The target was a response regulator receiver protein, a kind of module found in two-component signalling systems.

Target sequence: MAKILLVEDNEMNRDMLSRRLMRRGYEVSIAIDGESGLALVGTEKPDLILMDMSLPILDGWEVTRRLKANPLTQRIPVIALTAHAMSSDRDKAMEAGCDDYDTKPVELPRLLEKIEALLTMSASPSGEV

The binding site took in the target's last helix and the tail beyond it, along with an adjacent strand, another helix and nearby loops. The binder was an antibody Fv, numbered here sequentially along each chain.

Starting design: VH: QVQLQESGPGLVKPSETLSLTCSISGVSITDYLWSWIRQSPGKGLEWIGYINIRLNPYYNPSLKSRLTISVDTSKNQFSLKITSVTAADTAVYYCASLKYRFGDFTSYWGQGTPVTVSS VL: EIVLTQSPATLSVSPGGRASLSCRASQSIGYLLSWYQQKPGQAPRLVIYGATTRATDISPRFSGSRSGTDFNLTISRMQSGDFAVYFCQQLSRGTSTFGQGTKLEIK

Here is the predicted structure of the unmutated complex.
Amino acid sequence: MAKILLVEDNEMNRDMLSRRLMRRGYEVSIAIDGESGLALVGTEKPDLILMDMSLPILDGWEVTRRLKANPLTQRIPVIALTAHAMSSDRDKAMEAGCDDYDTKPVELPRLLEKIEALLTMSASPSGEV
Amino acid sequence: QVQLQESGPGLVKPSETLSLTCSISGVSITDYLWSWIRQSPGKGLEWIGYINIRLNPYYNPSLKSRLTISVDTSKNQFSLKITSVTAADTAVYYCASLKYRFGDFTSYWGQGTPVTVSS
Amino acid sequence: EIVLTQSPATLSVSPGGRASLSCRASQSIGYLLSWYQQKPGQAPRLVIYGATTRATDISPRFSGSRSGTDFNLTISRMQSGDFAVYFCQQLSRGTSTFGQGTKLEIK
């Protein structure tokens, strides 16, 4: 079962998205801000991170840069969740080191396809190994 | 320019071990998922296995007990071993790569190397 | 086990014509379905990835489509270089499979 870390400060957004992901067979951990997101990556060891970029104080762009600068976490795929589908947001996601991006509100079928593509590239073996 | 080159013995005796190496230039091996694929004479393509960017191997279940895929990052190479070979393992063997990012696939294939299993 | 069934096994098309090749998955696979072209003595060449996206330097005469578990490759205005064997491939976590191929030949 693939483990996803969702970093999202909005309670309604994180509750709705985490439940929809869990119903699709993912294990979901939740961080409500950037600092707790960084800490939870180390302890939860997720296979993929969904990063809301509009986090207060320590924003998702900066959290992502730190994750990608750290050899222990740099290979964990990060999908940026942004408020706008503008080319500038895609460029910002690429510059921060994200592996993909998507827009809010989430269209779950599209997001699931991006999640599965990245998990194919980088997922850890399930409990079988 | 990215290049993939398979190498190894073209003839292997039954019951012995088939060993192949894919040499890679132009990209870092740790940026891509790497696959071994084979094609028996007059037949289609068969996936053997892949190793992902975190170096976790995955194998075709029908072959899994006989397979090892490994990586040497210092030489930018990845390798295939198939133990206890039979005539059914006679094929052209390809190495191939895949990278997915931002909706884009990048894929490279080697030219293929024929391997015959014969007594 | 995910099985990809390609049809037809052989398709004859006149130059300048239109070819439609089918690949059906035995279960839902999402969109990580690729199409490859293989000419005799050559390695396969990626033509379509993500079910619908043309690979780099592939003519817009090639298009891919998806409806559920049914995938199609369409080649319009067939040229001599398009006659080859075409394979579909699915890639997913821990597994990959190929269809058995469709031979596209000159009518």
């Amino acid at each position: 079962m693939a483990k996803i870390l969702l970093v999202e400060d909005n309670e309604m957004n994180r509750d709705m998205l985490s439940r929809r992901l869990m119903r699709r067979g993912y294990e979901v951990s939740i961080a409500i801000d950037g600092e707790s997101g960084l800490a939870l990556v180390g302890t939860e060891k997720p296979d993929l991170i969904l990063m809301d970029m509009s986090l207060p104080i320590l924003d998702g762009w900066e959290v992502t840069r730190r994750l990608k600068a750290n050899p222990l976490t740099q290979r964990i795929p990060v999908i940026a969740l942004t408020a706008h589908a503008m080319s500038s947001d895609r460029d910002k996601a690429m510059e921060a080191g994200c592996d993909d991006y998507d827009t809010k509100p989430v269209e779950l079928p599209r997001l699931l396809e991006k999640i599965e593509a990245l998990l194919t590239m980088s997922a850890s073996p399930s409990g079988e190994v | 320019q990215v290049q993939l080159q398979e190498s190894g013995p073209g003839l292997v005796k039954p019951s012995e071990t088939l060993s192949l190496t894919c040499s890679i230039s132009g990209v870092s091996i740790t940026d891509y998922l790497w696959s071994w694929i084979r094609q028996s004479p007059g037949k289609g393509l068969e996936w053997i296995g892949y190793i992902n960017i975190r170096l976790n191997p995955y194998y075709n279940p029908s072959l899994k007990s006989r397979l090892t895929i490994s990586v040497d990052t210092s030489k930018n190479q990845f390798s295939l071993k198939i133990t206890s070979v039979t005539a059914a393992d006679t094929a052209v063997y390809y190495c191939a790569s895949l990278k997915y990012r931002f909706g884009d696939f990048t894929s490279y294939w080697g030219q293929g190397t024929p391997v015959t299993v014969s007594s | 086990e995910i099985v990809l069934t390609q049809s037809p096994a052989t398709l004859s098309v006149s130059p300048g014509g239109r070819a439609s090749l089918s690949c059906r998955a035995s279960q839902s696979i999402g969109y990580l379905l690729s199409w490859y072209q293989q000419k005799p003595g050559q390695a396969p060449r990626l033509v379509i990835y993500g079910a619908t996206t043309r690979a780099t330097d592939i003519s817009p005469r090639f298009s891919g489509s998806r409806s559920g578990t049914d995938f199609n490759l369409t080649i319009s205005r067939m040229q001599s270089g398009d006659f080859a064997v075409y394979f579909c491939q699915q890639l997913s976590r821990g597994t990959s499979t190929f269809g058995q191929g469709t031979k596209l030949e000159i009518k």

At the start, heavy-chain CDR-H3 reached from the area around target Asp99 across to Met121, CDR-H2 followed the target from Met121 into the tail, and the light chain faced target Glu113 through Thr120. All structures and binding outcomes described here were computed, not measured.

## Trial 1: Heavy-chain Asn52 to threonine

With threonine in place of heavy-chain Asn52, the variant was predicted to bind more tightly than the starting design. In CDR-H2, the asparagine had rested against target Met121 and Ser122 and hydrogen-bonded to the backbone of Ala123. Threonine lost that bond in this model but packed against all three residues. Heavy-chain Tyr58 also settled against target Ala123, and heavy-chain Tyr100 against target Asp100. The compact, branched side chain may have allowed a closer fit. The edit was carried forward.

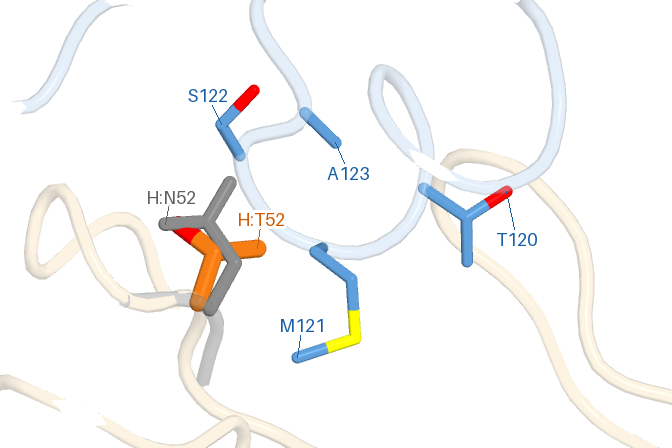
Threonine (orange) in place of heavy-chain Asn52 (gray), with target Thr120, Met121, Ser122 and Ala123 in blue. These views use one predicted model apiece and draw its polar contacts as dashes; only those that persist from model to model count as bonds in the text.

## Trial 2: Heavy-chain Arg101 to lysine

Lysine in place of heavy-chain Arg101 gave a variant expected to associate about as readily as the best design so far. The CDR-H3 arginine had hydrogen-bonded to the backbone of target Met94 and Cys98 while touching Asp99. Lysine kept only the Asp99 contact, suggesting that the bonds were dispensable, at least while a positive charge remained near that aspartate. Arginine stayed.

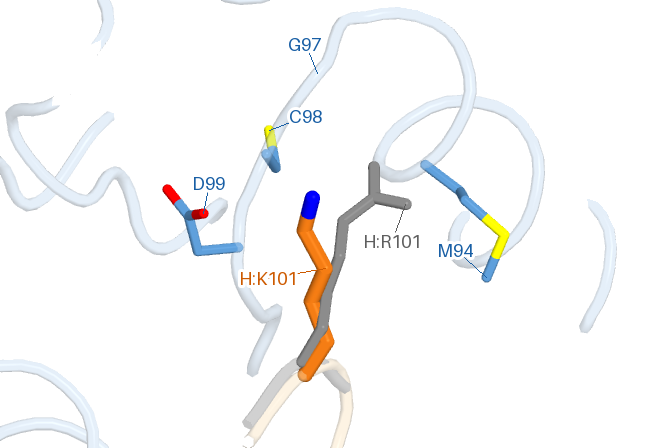
Lysine in place of heavy-chain Arg101, beside target Met94, Gly97, Cys98 and Asp99.

## Trial 3: Heavy-chain Tyr58 to phenylalanine

Phenylalanine in place of heavy-chain Tyr58 left predicted affinity about level. Removing the hydroxyl from this CDR-H2 ring cost a hydrogen bond to the backbone of target Ser124, but its packing spread from Ala123 to include Ser124 and Pro125. Heavy-chain Asn56 also gained packing and a hydrogen bond with target Ser124, which may have compensated. The edit was not kept.

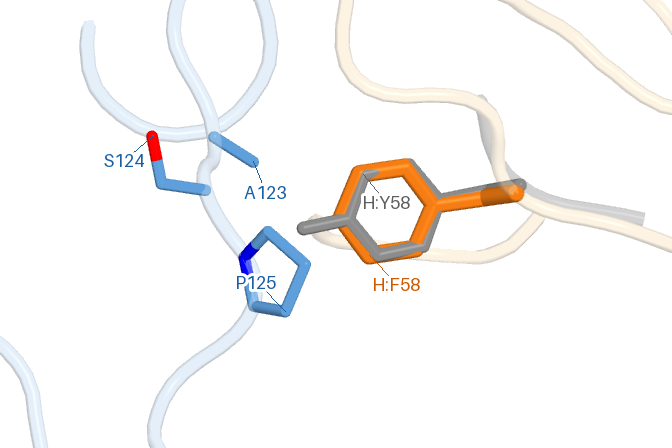
Phenylalanine in place of heavy-chain Tyr58, with target Ala123, Ser124 and Pro125.

## Trial 4: Heavy-chain Phe102 to glycine

Glycine in place of heavy-chain Phe102 was, by prediction, a roughly neutral change. The CDR-H3 phenylalanine had lain against target Arg90, Ala93, Met94 and Cys98 through Tyr101. Glycine gave up all that packing but preserved the main-chain hydrogen bond with target Asp99, while heavy-chain Arg101 gained contact with target Met94. The contacts did not fully explain why so large a deletion was tolerated. Phenylalanine was retained.

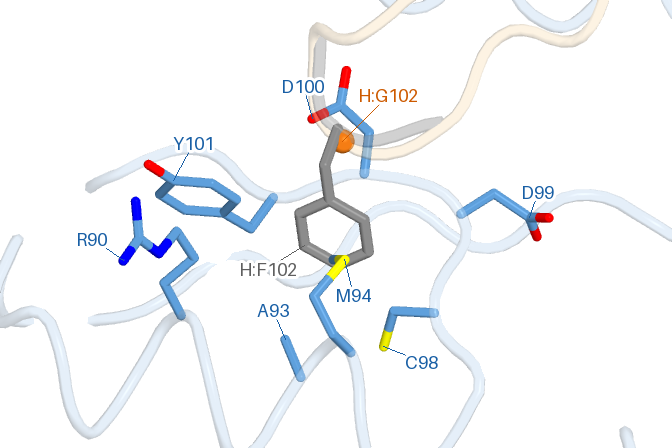
Glycine in place of heavy-chain Phe102, with target Arg90, Ala93, Met94 and Cys98 through Tyr101.

## Trial 5: Heavy-chain Tyr100 to lysine

With lysine in place of heavy-chain Tyr100, the modelled grip on the target loosened sharply. This CDR-H3 tyrosine had packed against target Asp100, Ala117, Leu118 and Met121 and hydrogen-bonded to the aspartate. The variant could not be placed reliably, so its contacts were unknown. Although lysine can pair with aspartate, its flexible, charged side chain was probably a poor substitute for a ring on this largely nonpolar patch. The edit was dropped.

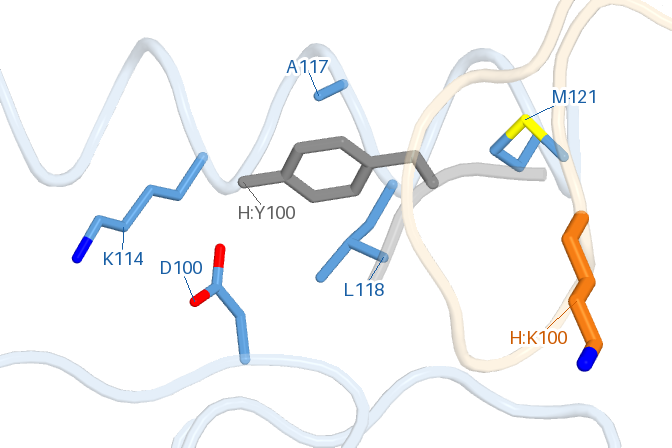
Lysine in place of heavy-chain Tyr100, laid onto the earlier pose with target Asp100, Lys114, Ala117, Leu118 and Met121.

## Trial 6: Heavy-chain Lys99 to valine

Valine in place of heavy-chain Lys99 gave weaker predicted binding than the best design so far. The lysine had only grazed target Met121, and valine made no consistent contact. Further along CDR-H3, however, heavy-chain Arg101 lost its hydrogen bonds to target Met94 and Cys98 and its contact with Asp99. The lysine may therefore have helped to shape the loop in a way that a short, branched residue could not. It stayed.

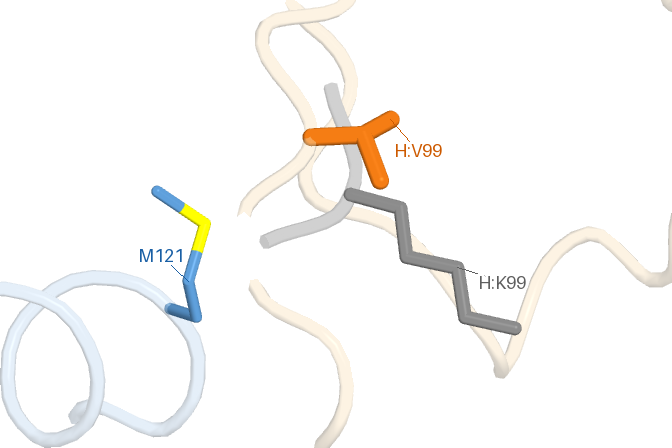
Valine in place of heavy-chain Lys99, near target Met121.

## Trial 7: Heavy-chain Tyr100 to isoleucine

With isoleucine in place of heavy-chain Tyr100, the antibody was predicted to associate far less readily than the best design so far. No dependable complex emerged. Isoleucine offered hydrophobic surface for target Ala117, Leu118 and Met121, but lacked tyrosine's flat ring, reach and ability to bond with the side chain of target Asp100. Hydrophobicity alone was apparently insufficient, and the edit was discarded.

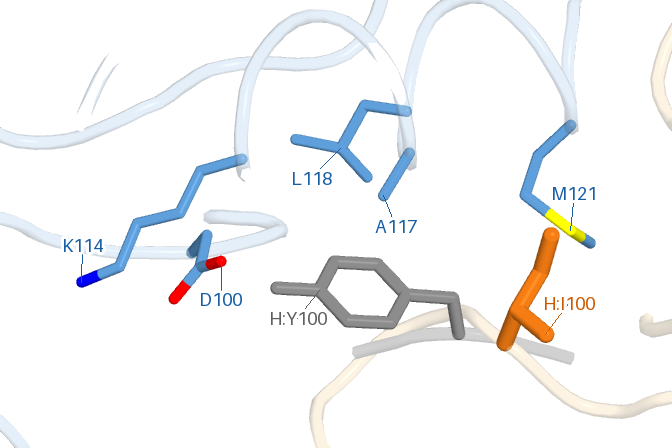
Isoleucine in place of heavy-chain Tyr100, laid onto the earlier pose with target Asp100, Ala117, Leu118 and Met121.

## Trial 8: Heavy-chain Thr52 to tyrosine

Tyrosine in place of heavy-chain Thr52 brought a large loss of predicted affinity. Threonine had fitted against target Met121, Ser122 and Ala123, whereas the variant had no trustworthy bound arrangement. A large ring probably could not be accommodated where CDR-H2 ran so close to the target. Threonine remained.

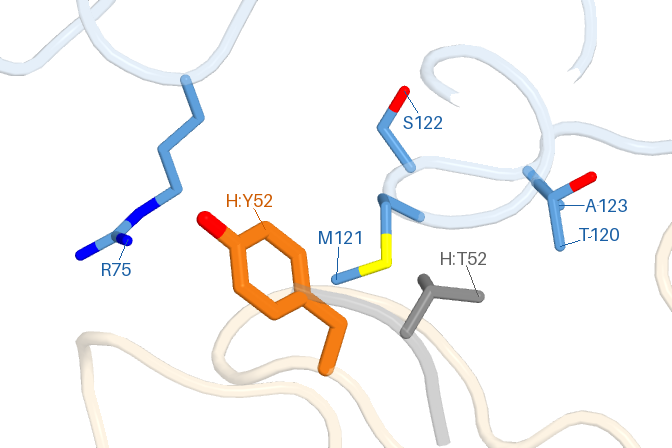
Tyrosine in place of heavy-chain Thr52, superimposed on the earlier pose with target Arg75 and Thr120 through Ala123.

## Trial 9: Heavy-chain Asn56 to aspartate

Aspartate in place of heavy-chain Asn56 amounted to a neutral change in computed binding. The CDR-H2 asparagine's hydrogen bond to the backbone of target Ala123 gave way to packing against Pro125. Heavy-chain Tyr58 also reached that proline, while heavy-chain Thr52 lost contact with target Ala123. The tail seemed to accept alternative contacts of similar value. The edit was not adopted.

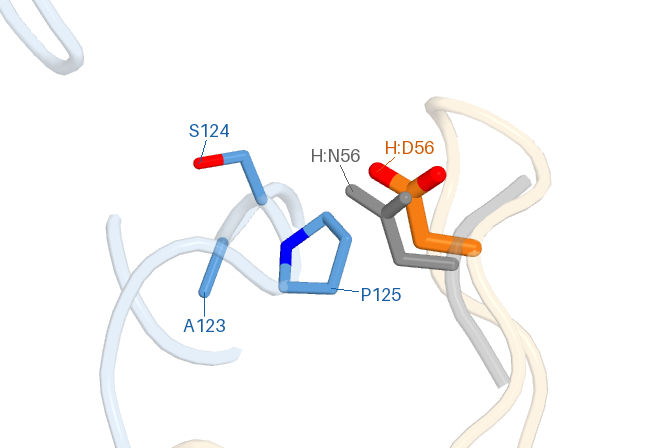
Aspartate in place of heavy-chain Asn56, beside target Ala123, Ser124 and Pro125.

## Trial 10: Heavy-chain Leu98 to isoleucine

With isoleucine in place of heavy-chain Leu98, the predicted grip neither tightened nor loosened appreciably. The CDR-H3 leucine had packed against target Met121, which its isomer merely brushed. Heavy-chain Asn56 gained contact with target Ser124, and heavy-chain Tyr100 lost its packing against target Asp100. These shifts apparently mattered little or cancelled out, and leucine stayed.

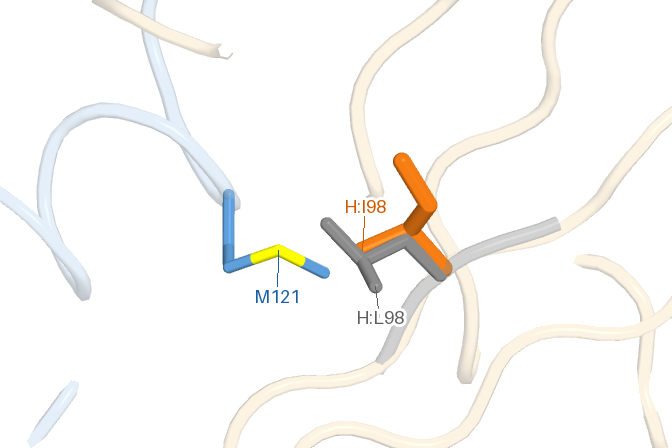
Isoleucine in place of heavy-chain Leu98, near target Met121.

## Trial 11: Heavy-chain Thr30 to glutamate

With glutamate in place of heavy-chain Thr30, the variant and the best design so far were predicted to bind about equally. This CDR-H1 position kept its backbone hydrogen bond to target Arg75 and exchanged a side-chain hydrogen bond for a salt bridge with the same arginine. The cost of desolvating and ordering glutamate may have offset the attraction. The edit was set aside.

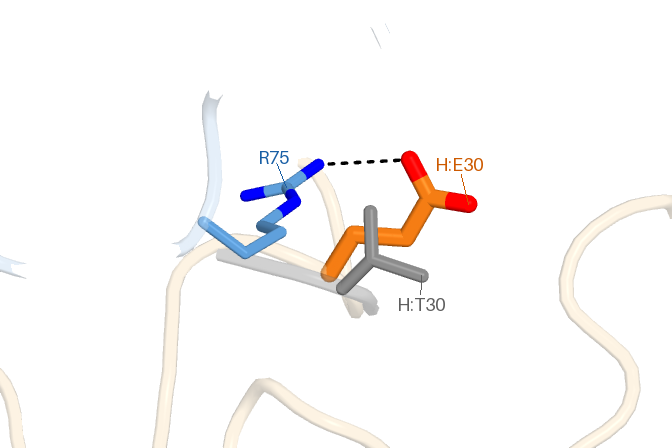
Glutamate in place of heavy-chain Thr30, beside target Arg75.

## Trial 12: Heavy-chain Phe102 to histidine

Histidine in place of heavy-chain Phe102 yielded a variant expected to associate less readily than the best design so far. Histidine kept the main-chain bond with target Asp99 and added a hydrogen bond to the Cys98 backbone, but no longer packed against Arg90, Cys98 or Tyr101. Since glycine had been tolerated, lost packing alone was an unlikely cause. Partly burying a polar ring may have cost more than having no ring at all. Phenylalanine remained.

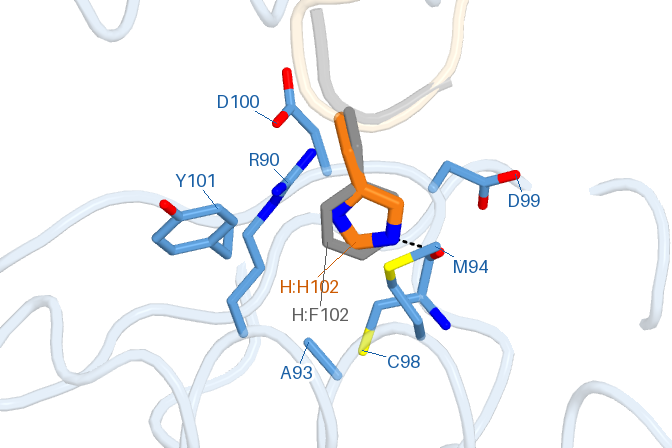
Histidine in place of heavy-chain Phe102, with target Arg90, Ala93, Met94 and Cys98 through Tyr101.

## Trial 13: Heavy-chain Tyr100 to proline

Proline in place of heavy-chain Tyr100 caused a steep fall in predicted affinity. Tyrosine had spanned target Asp100 and the helix bearing Ala117, Leu118 and Met121, but the variant's position on the target was uncertain. Like lysine and isoleucine, proline lacked the aromatic ring and hydroxyl, and it may also have distorted CDR-H3. It was not kept.

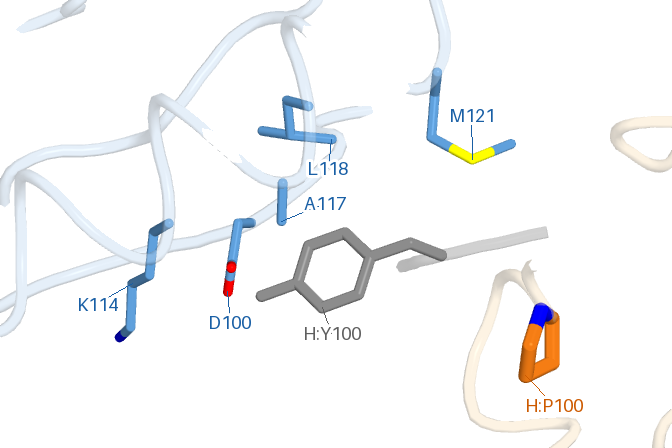
Proline in place of heavy-chain Tyr100, laid onto the earlier pose with target Asp100, Ala117, Leu118 and Met121.

## Trial 14: Heavy-chain Thr52 to leucine

Leucine in place of heavy-chain Thr52 was a major setback for predicted binding. No reliable model showed what replaced threonine's contacts with target Met121, Ser122 and Ala123. Asparagine and threonine had both been accommodated, unlike leucine and tyrosine, which suggested a tight space suited to a small, polar side chain. The edit was dropped.

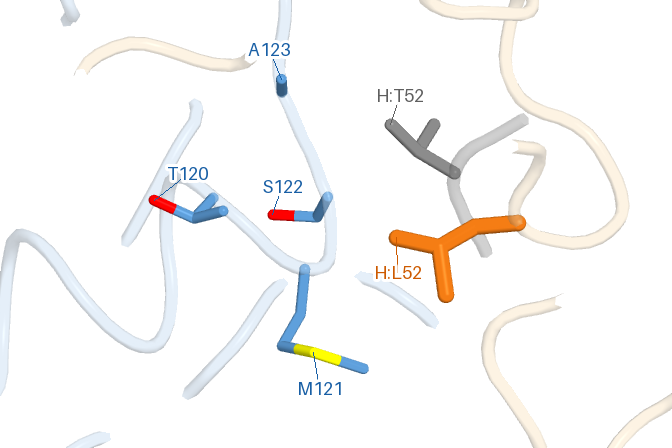
Leucine in place of heavy-chain Thr52, superimposed on the earlier pose with target Thr120 through Ala123.

## Trial 15: Light-chain Ser92 to threonine

With threonine in place of light-chain Ser92, the modelled grip on the target tightened. Both residues at this CDR-L3 position made only glancing contact with target Thr120, and light-chain Leu91 lost its packing against that residue. The contacts thus did not explain the gain, although the added methyl group might have steadied the loop. The edit was carried forward.

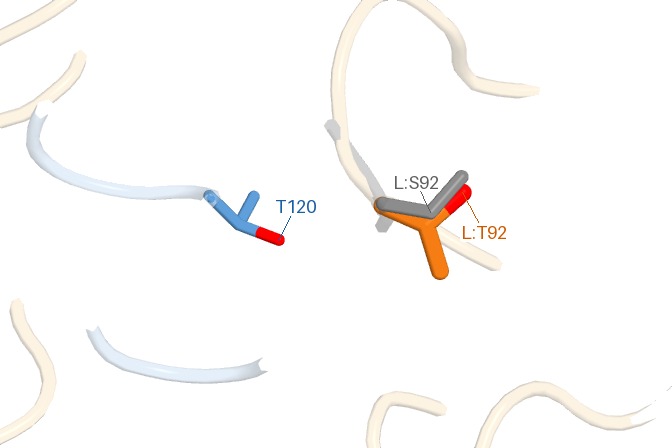
Threonine in place of light-chain Ser92, near target Thr120.

## The resulting design

The best design overall carried threonine in place of both heavy-chain Asn52 and light-chain Ser92. It was predicted to bind better than the starting design, and its interface was modelled with confidence.

Final design: VH: QVQLQESGPGLVKPSETLSLTCSISGVSITDYLWSWIRQSPGKGLEWIGYITIRLNPYYNPSLKSRLTISVDTSKNQFSLKITSVTAADTAVYYCASLKYRFGDFTSYWGQGTPVTVSS VL: EIVLTQSPATLSVSPGGRASLSCRASQSIGYLLSWYQQKPGQAPRLVIYGATTRATDISPRFSGSRSGTDFNLTISRMQSGDFAVYFCQQLTRGTSTFGQGTKLEIK

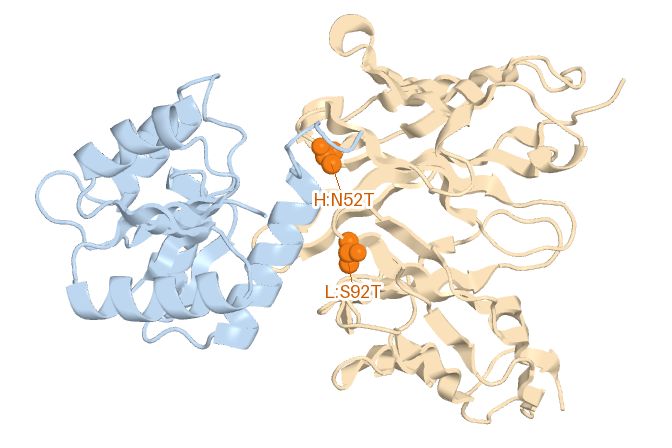
The whole final complex, with the target pale blue, the binder pale orange and the side chains that differ from the start as orange spheres.

The predictions favored an interface built around target Met121 and its neighbors. Heavy-chain position 100 called for tyrosine, covering the nonpolar helix surface while bonding to target Asp100. Heavy-chain position 52 called for a small, polar residue, with threonine the best tried. Lysine at heavy-chain position 99 and threonine at light-chain position 92 were also preferred, possibly for their effects on loop shape. Light-chain Arg66 and Arg93 formed salt bridges with target Glu113 and Glu116, respectively, though their importance went untested.

Heavy-chain positions 30, 56, 58, 98 and 101 each tolerated the one alternative tried, and position 102 accepted either phenylalanine or glycine. The heavy-chain edits that the predictions disfavored were histidine at 102, valine at 99 and, most strongly, leucine or tyrosine at 52 and lysine, isoleucine or proline at 100.